# Tuning a minibinder against a Rotaria retinoblastoma-associated protein

The target was a retinoblastoma-associated protein N-terminal domain-containing protein from unclassified Rotaria, possibly just one domain of it.

Target sequence: MSNNNDENESIEMLYSKLCLDLNMDVETKLDAWRSYEHIRKHYVLEGDQLHWLAVSLYISCRKCLYITTTTTTNDNNPISISRLLKSSNNLELIVFFDKLHKWEDMANLPDSIRSKIDQVEHAFNISSIIFEKYTKNIY

Starting binder sequence: MDKEELRDRAEIMEYQYEKAKEVQKMVENHPKEDREKIKELAKEMKKYADLFKKAAKKGNVDEAEKYYKEFMRLWNELIKVVMDISERKKQ

Predicted complex (target, then binder):
């Protein structure tokens, strides 16, 4: 009983740090946390929770993309996968996409969104494979 | 092209630009000619990534497509330069 409360408090602190490092707006921060809590209520989220929180945050940011910023280029800098990976040394691209795909099923995301995410993942994987192949001998 | 596709292209460009910055660091002890070539490519990639974002924000799909193609050309050139450097080190 106390272990669950301690674990939730630790996860909340982890999430708060992630959002602070990314300078997330309050609305997106709350939406992603509510989504995480909802999914966690119905599914066992195995593995480290940082990646699950990053996935939830990314999806919430994609949903909020259609809330336009009309006046500033500096203040509304929506998160990207690259910003997420840079925010913590413990976030890994392969793990992120693995959990993102599981999230798509658990949240029953529309096929149109899933298809877009697959296209981005494919481009990232191709870029990484090519890059690693040709840069391993530079050092 | 819709807003999600524009966002997706921006994410791909941002990732590839970060890889170009990684190459700059990898070659910091290489000859000046290699370092300057990589630096110029990264600078031009940044330029077209920024131009893409501006065109996408204005809804100018044709301009965004043009800048995306220029960025991808530069990415392919970066890979060729890296490949040439790698081949020289094997020999």
């Amino acid at each position: 009983m106390s272990n669950n409360n301690d674990e939730n408090e630790s996860i909340e602190m982890l999430y708060s740090k992630l959002c602070l490092d990314l300078n997330m707006d309050v609305e997106t921060k709350l939406d992603a946390w509510r989504s995480y809590e909802h999914i966690r209520k119905h599914y066992v989220l195995e593995g480290d929770q940082l990646h699950w929180l990053a996935v939830s945050l990314y999806i919430s940011c994609r949903k909020c993309l259609y809330i336009t910023t009309t006046t500033t280029t500096n203040d509304n800098n929506p998160i990207s996968i690259s910003r997420l990976l840079k925010s913590s040394n413990n976030l890994e691209l392969i793990v992120f996409f693995d959990k993102l795909h599981k999230w798509e099923d658990m949240a029953n995301l529309p096929d149109s969104i899933r298809s877009k995410i697959d296209q981005v993942e494919h481009a990232f994987n191709i870029s990484s494979i090519i890059f690693e192949k040709y840069t391993k001998n530079i050092y | 092209m819709d807003k999600e596709e524009l966002r997706d292209r921006a994410e791909i460009m941002e990732y590839q630009y970060e890889k170009a910055k990684e190459v700059q660091k990898m070659v910091e002890n290489h000859p000046k000619e290699d370092r300057e070539k990589i630096k110029e490519l990264a600078k031009e990639m940044k330029k077209y990534a920024d131009l893409f974002k501006k065109a996408a924000k204005k809804g100018n799909v044709d301009e965004a497509e043009k800048y995306y193609k220029e960025f991808m050309r530069l990415w392919n050139e970066l890979i060729k330069v890296v490949m040439d450097i790698s081949e020289r080190k094997k020999q």

Every structure and outcome here came from computational prediction, and none was measured in an assay.

## Round 1: binder positions 8 and 15

The binder's first helix received two replacements: aspartate 8 to phenylalanine and tyrosine 15 to serine. Asp8 had formed a salt bridge with target Arg62 and touched Val120. Tyr15 had rested on target Leu93, Phe124 and Ser127 and hydrogen-bonded to Ser128.

Predicted affinity fell relative to the starting design, which remained the reference. The variant could not be placed reliably on the target. Losing a charge pair and a well-packed aromatic ring could each have contributed.

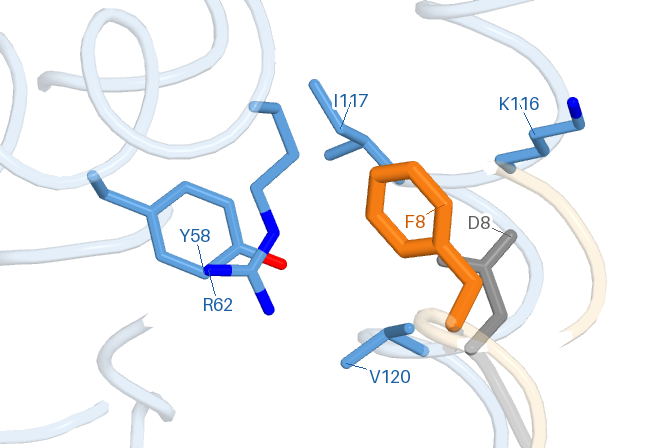
Aspartate 8 to phenylalanine near target Arg62 and Val120, with the old side chain gray, the new one orange and target residues blue. Here and below, any dashes link polar atoms that lie close in one sampled model; some don't hold up in repeat predictions, and the text doesn't count them.

## Round 2: binder positions 19, 26 and 90

This round changed lysine 19 to glutamine, methionine 26 to lysine and lysine 90 to glutamine. Lys19 had lain against target Phe131, and Met26 against Phe131, Thr135 and Tyr139. Lys90 had only grazed target Asn137.

The variant showed a predicted loss in affinity and was set aside. With no dependable binding arrangement, the cause was unclear, although glutamine offers less hydrocarbon than lysine to lay against an aromatic ring.

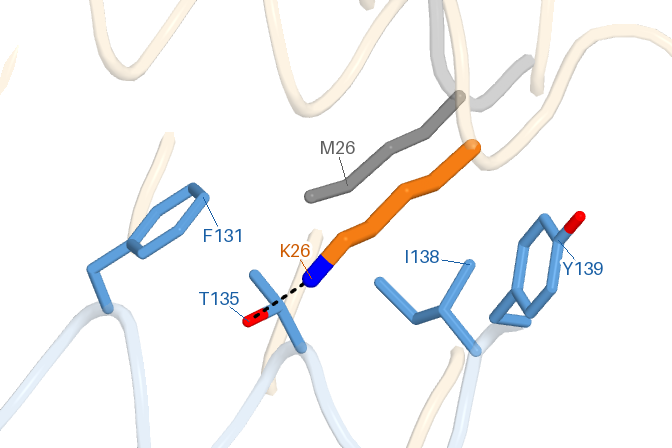
Methionine 26 to lysine, with target Phe131, Thr135, Ile138 and Tyr139.

## Round 3: binder positions 7 and 8

The replacements were arginine 7 to aspartate and aspartate 8 to glutamate. Arg7 had leaned on target Leu65 and Arg62, despite sharing the latter's positive charge. Asp8 had paired with that same arginine and touched target Val120.

The computed change in binding was a decrease, so the reference stood. No convincing complex emerged. Removing a repulsion looked helpful on paper, but the shorter residue 7 may have lost packing, or the longer residue 8 may have fitted poorly.

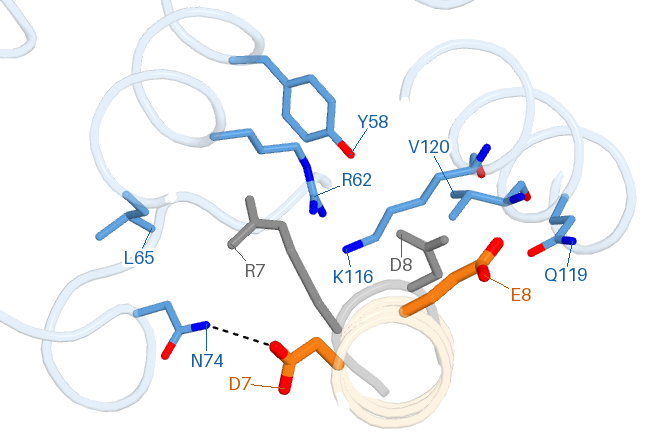
Arginine 7 to aspartate and aspartate 8 to glutamate, near target Arg62, Leu65 and Val120.

## Round 4: binder positions 4 and 5

Glutamate 4 to glutamine was paired with glutamate 5 to arginine. Glu4 had made a salt bridge with target Arg62 and contacted Lys116, which Glu5 just brushed.

Modelled affinity dropped, and neither replacement was kept. The variant's position on the target was uncertain. Removing two negative charges and adding a positive one probably suited this basic patch poorly.

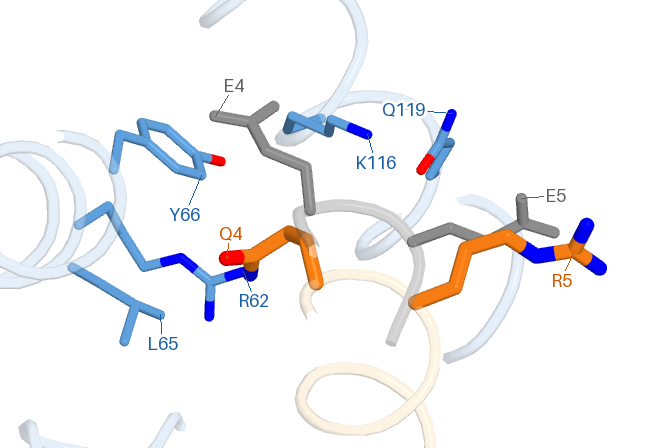
Glutamate 4 to glutamine and glutamate 5 to arginine, near target Arg62 and Lys116.

## Round 5: binder positions 20 and 75

This round changed alanine 20 to serine and, on the third helix, tryptophan 75 to phenylalanine. Ala20 had made no consistent target contact, while Trp75 had sat against target Ser127.

The pair brought a predicted gain in affinity, and the variant became the reference. Phe75 touched target Phe131 as well as Ser127, while Ser20 stayed out of the interface. Elsewhere, binder Ser86 gained a hydrogen bond to target Asn137 and binder Glu4 packed against target Arg62, although binder Met26 left target Tyr139. The smaller ring may have nestled better beside Phe131, but an indirect effect of Ser20 could not be excluded.

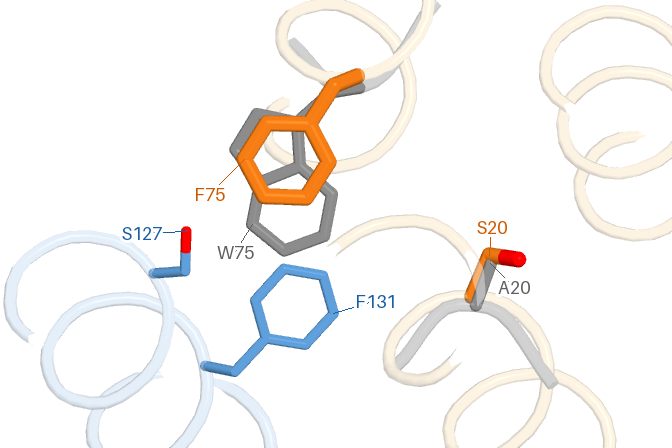
Tryptophan 75 to phenylalanine and alanine 20 to serine, with target Ser127 and Phe131.

## Round 6: binder positions 12, 30 and 89

The replacements were isoleucine 12 to valine, histidine 30 to asparagine and lysine 89 to proline. Ile12 had contacted target Ala123 and Phe124. His30, in a loop, had rested on target Ile138, and Lys89 had skimmed Asn137 and Ile138.

Predicted binding decreased, leaving the reference unchanged. Val12 kept both partners, but Asn30 hardly reached target Ile138 and Pro89 made no lasting contact. Binder Glu4 lost a salt bridge to target Lys116, and binder Ser86 its hydrogen bond to target Asn137. A looser hold around Ile138 was a plausible cause, especially as proline tends to disturb helices.

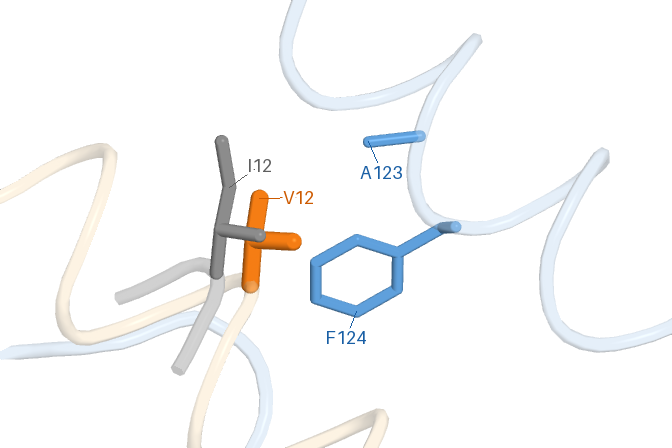
Isoleucine 12 to valine, beside target Ala123 and Phe124.

## Round 7: binder positions 79 and 86

Isoleucine 79 to leucine came with serine 86 to methionine. Ile79 had touched target Ile130. Ser86 had sat against target Tyr134 and hydrogen-bonded to Asn137.

Expected affinity fell sharply, and both replacements were dropped. No reliable complex was predicted. Methionine lacks serine's hydroxyl and needs more room, while leucine branches differently from isoleucine, so either could have unsettled the third helix's fit.

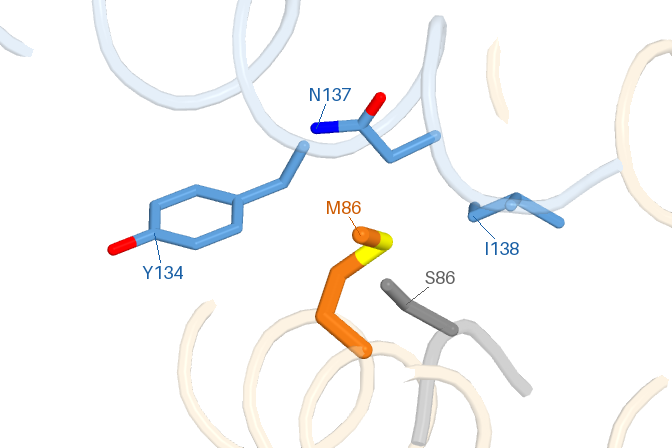
Serine 86 to methionine, with target Tyr134, Asn137 and Ile138.

## Round 8: binder positions 12 and 26

This round changed isoleucine 12 to arginine and methionine 26 to alanine. Ile12 had lain on target Ala123 and Phe124, and Met26 on Thr135.

The variant suffered a large predicted loss in affinity and was discarded. It had no well-defined placement. A long, charged arginine was probably awkward against two nonpolar residues, and alanine may have been too short to reach target Thr135.

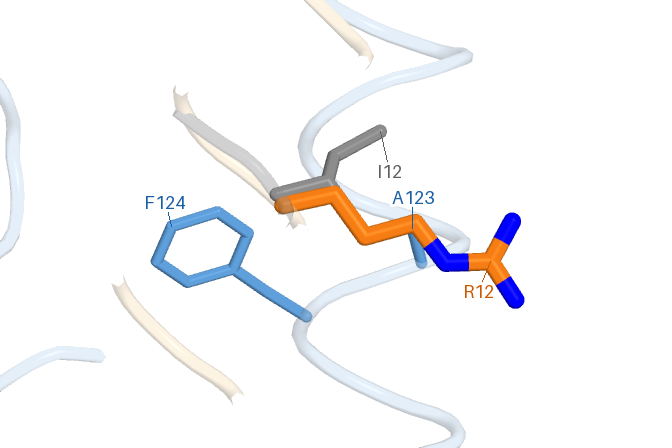
Isoleucine 12 to arginine, overlaid on the reference pose beside target Ala123 and Phe124.

## Round 9: binder positions 11, 26 and 75

The replacements were glutamate 11 to serine, methionine 26 to arginine and phenylalanine 75 to leucine. Glu11 had contacted target Ser80, Ile81 and Phe124 and hydrogen-bonded to the Ile81 backbone. Met26 had touched target Thr135, and Phe75 had met Ser127 and Phe131.

Computed binding decreased steeply, so the reference held. The docking was too uncertain to reveal new contacts. Serine probably could not reach the backbone that glutamate had bonded to, and leucine gave up an aromatic face, but the three effects could not be separated.

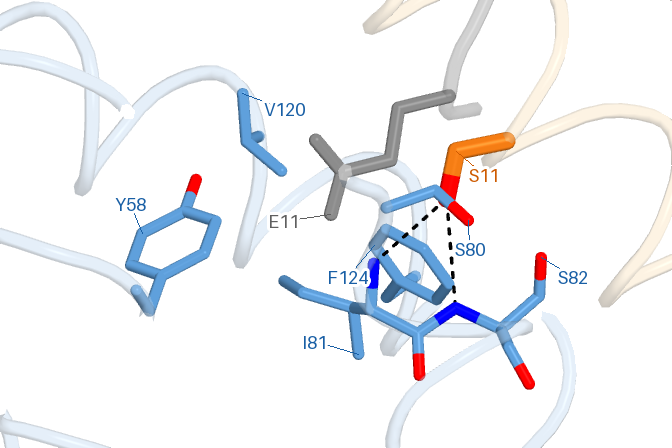
Glutamate 11 to serine, near target Ser80, Ile81 and Phe124.

## Round 10: binder positions 12, 15 and 83

This round changed isoleucine 12 to alanine, tyrosine 15 to tryptophan and methionine 83 to lysine. Ile12 had touched target Ala123 and Phe124, Tyr15 had covered target Leu93, Phe124 and Ser127, and Met83 had leaned on target Tyr134.

Predicted affinity rose greatly, and all three replacements entered the reference. Trp15 kept target Leu93 and Phe124, left Ser127, and spread onto Ser82, Ser128 and Glu132. Ala12 and Lys83 retained their predecessors' partners. Binder Gln16 gained hydrogen bonds to target Ser128 and the Phe124 backbone, and binder Lys19 reached target Thr135. These gains apparently outweighed the lost salt bridges from binder Asp2 and Glu4 to target Lys116 and Arg62, respectively.

The broader ring may have filled the surface better, with alanine one helical turn away making room, though no replacement was tested alone.

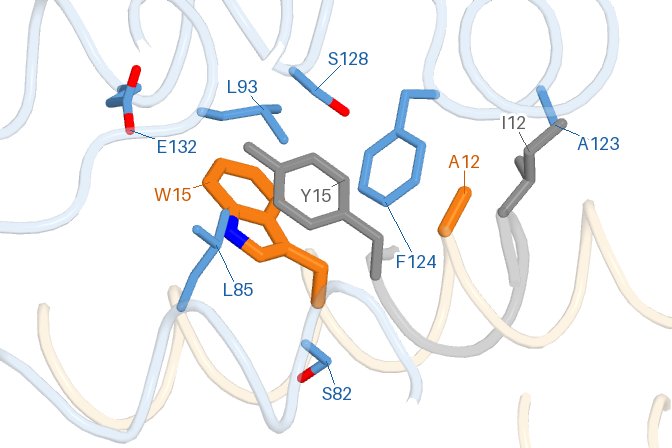
Tyrosine 15 to tryptophan and isoleucine 12 to alanine, among target Ser82, Leu93, Ala123, Phe124, Ser128 and Glu132.

## Round 11: binder positions 19 and 83

Lysine 19 to isoleucine was combined with lysine 83 to proline. Lys19 had stretched along target Phe131, Glu132 and Thr135, while Lys83 had rested on Tyr134.

The prediction was a large loss in affinity, and the variant was rejected. No trustworthy complex was found. Isoleucine lacks lysine's reach and its positive charge near target Glu132, and proline probably distorted the third helix.

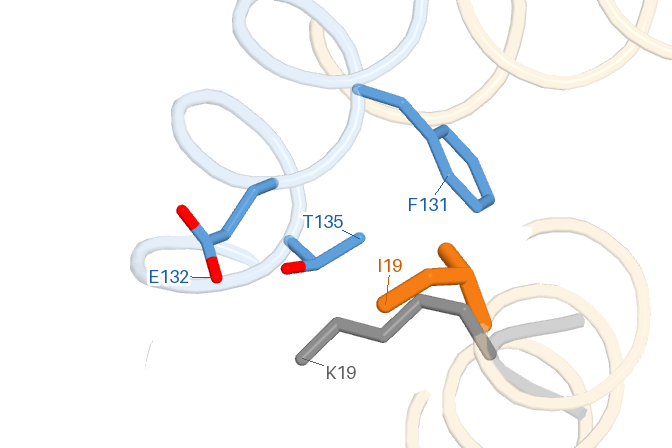
Lysine 19 to isoleucine, overlaid on the reference pose with target Phe131, Glu132 and Thr135.

## Round 12: binder positions 11, 14 and 18

The replacements were glutamate 11 to lysine, glutamate 14 to aspartate and glutamate 18 to glutamine. Glu11 had bonded to the target's Ile81 backbone and touched Ser80 and Phe124. Glu14 had hydrogen-bonded to target Ser80 and contacted Ser82, and Glu18 had formed a salt bridge with target Lys86.

Modelled binding decreased markedly, and the reference stayed. The variant found no clear seat on the target. Reversing, shortening and neutralizing these acidic side chains probably disrupted a polar network, since lysine, for example, cannot accept hydrogen bonds as glutamate does.

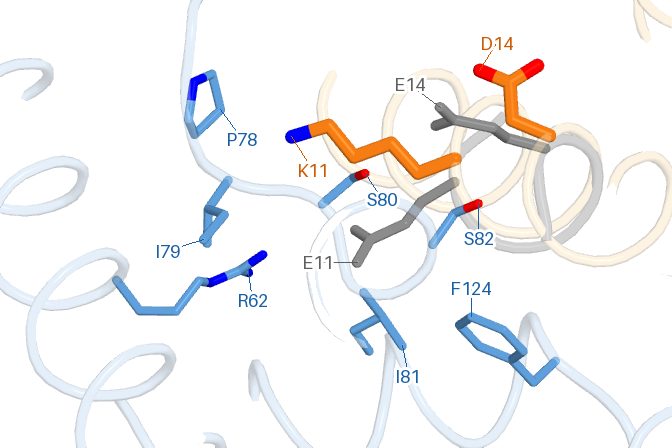
Glutamate 11 to lysine and glutamate 14 to aspartate, overlaid on the reference pose near target Ser80, Ile81 and Ser82.

## Round 13: binder positions 8 and 26

This round changed aspartate 8 to asparagine and methionine 26 to lysine. In the reference, Asp8 had touched only target Val120, and Met26 had lain against target Ile138 and Tyr139.

Predicted affinity rose, making this variant the reference. Asn8 stayed on target Val120, while Lys26 kept Ile138 and added a hydrogen bond to the Thr135 backbone. Binder Val27 and Ser86 gained packing on target Ile138 and Asn137, respectively. In exchange, binder Val23 left target Ile138, and binder Gln16 and His30 lost hydrogen bonds to the backbone of target Phe124 and Ile138.

Asparagine preserved aspartate's size where no salt bridge remained to lose, and lysine's amine may have suited a free carbonyl at the end of the target helix. Lys26 had also appeared in the unsuccessful round 2 variant, so its value probably depended on the surrounding sequence, or was masked there by the other replacements.

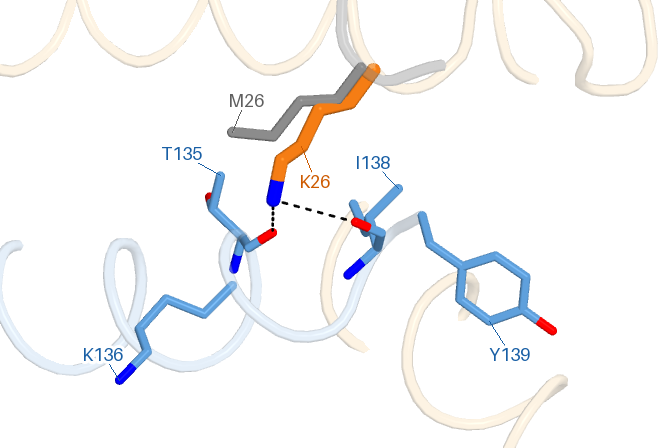
Methionine 26 to lysine, with target Thr135, Lys136, Ile138 and Tyr139.

## Round 14: binder positions 15 and 26

Tryptophan 15 to arginine came with lysine 26 to leucine. Trp15 had spanned target Ser82, Leu93, Phe124, Ser128 and Glu132. Lys26 had bonded to the target's Thr135 backbone and touched Ile138.

The variant showed a heavy computed loss in affinity and was not kept. Its placement was unresolved. Arginine was probably a poor substitute for a broad ring on target Leu93 and Phe124, and leucine's side chain could not donate a hydrogen bond.

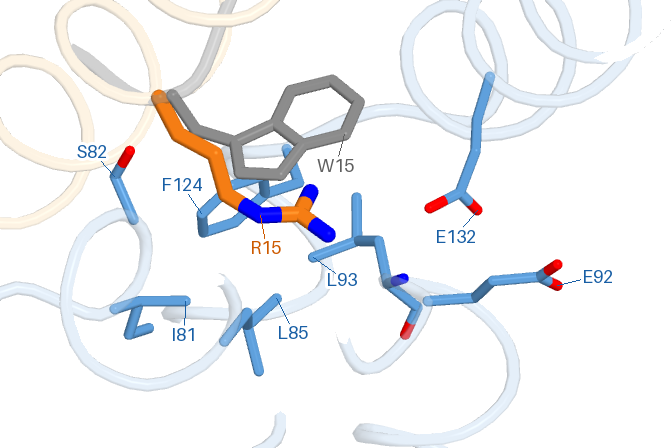
Tryptophan 15 to arginine, overlaid on the reference pose near target Leu93, Phe124 and Glu132.

## Round 15: binder positions 8 and 19

The replacements were asparagine 8 to tryptophan and lysine 19 to asparagine. Asn8 had touched target Val120, and Lys19 had run along target Phe131, Glu132 and Thr135.

Predicted binding decreased greatly, leaving the reference in place. No credible arrangement emerged. Tryptophan may have crowded a site where larger residues had already accompanied losses, and asparagine was probably too short to stand in for Lys19.

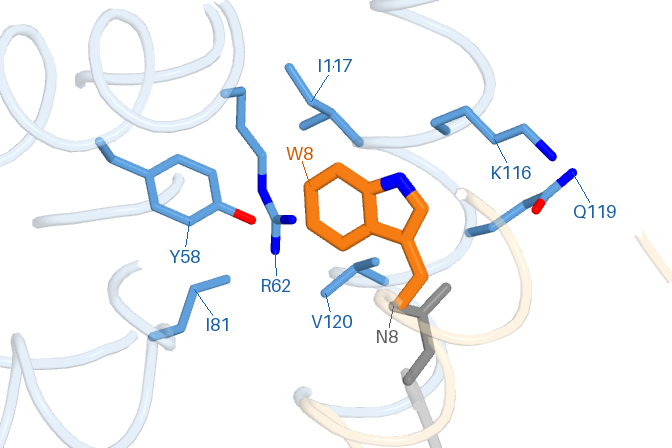
Asparagine 8 to tryptophan, near target Arg62, Lys116 and Val120.

## Round 16: binder positions 9 and 19

This round changed arginine 9 to isoleucine and lysine 19 to alanine. Arg9 had made only glancing contact with target Ala123, whereas Lys19 had packed along target Phe131, Glu132 and Thr135.

Expected affinity fell steeply, and the reference was retained. The complex could not be modelled with confidence. Losing Lys19 seemed the likelier cause, given its broader contact and the earlier rounds, although it was never replaced alone.

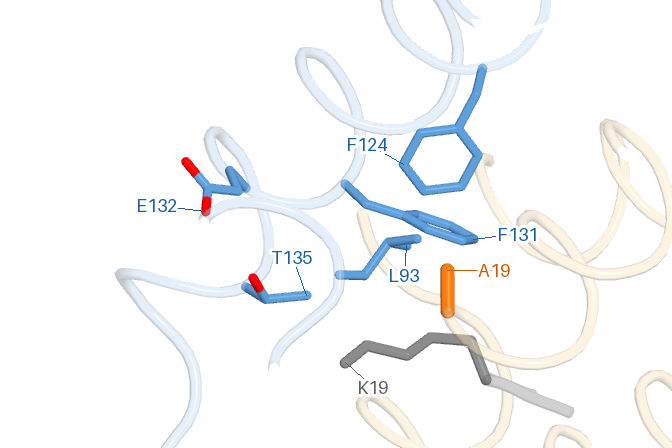
Lysine 19 to alanine, with target Phe131, Glu132 and Thr135.

## The final design

The round 13 variant was the best overall, with a confidently modelled interface and far stronger predicted binding than the start. It carried Ser20 and Phe75 from round 5, Ala12, Trp15 and Lys83 from round 10, and Asn8 and Lys26 from round 13.

Final binder sequence: MDKEELRNRAEAMEWQYEKSKEVQKKVENHPKEDREKIKELAKEMKKYADLFKKAAKKGNVDEAEKYYKEFMRLFNELIKVVKDISERKKQ

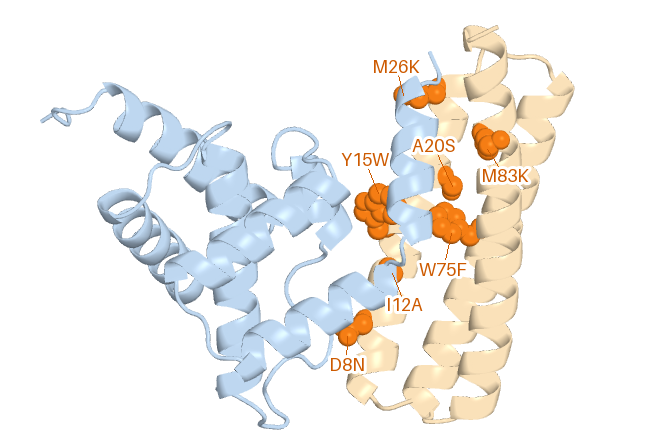
The whole final complex, with the target pale blue, the binder pale orange and side chains that differ from the start as orange spheres.

## What this target wants from a binder

Because replacements always came in groups, these preferences remained inferences. On the first helix, the predictions favored a large aromatic at binder position 15, best as tryptophan over target Leu93 and Phe124, with a small nonpolar residue at 12 and a compact polar one at 8. They favored glutamates at binder 11 and 14 for hydrogen bonds to the target's Ser80–Ile81 loop, and at binder 4 facing target Arg62 and Lys116. Long lysines suited binder 19, along target Phe131 and Glu132, and, in the final context, binder 26, at the target's Thr135 backbone.

On the third helix, the favored arrangement set binder Phe75, Leu78, Ile79 and Val82 against target Phe131. Binder Lys83 and the small Ser86 lay on target Tyr134, and binder Val27 and Ile85 met target Ile138 from the two helices.

The predictions argued against bulk at binder 8, arginine at 12, loss of the ring at 15 or 75, removal of the acids at 4 or 11, any tested substitute for Lys19, and proline in the third helix.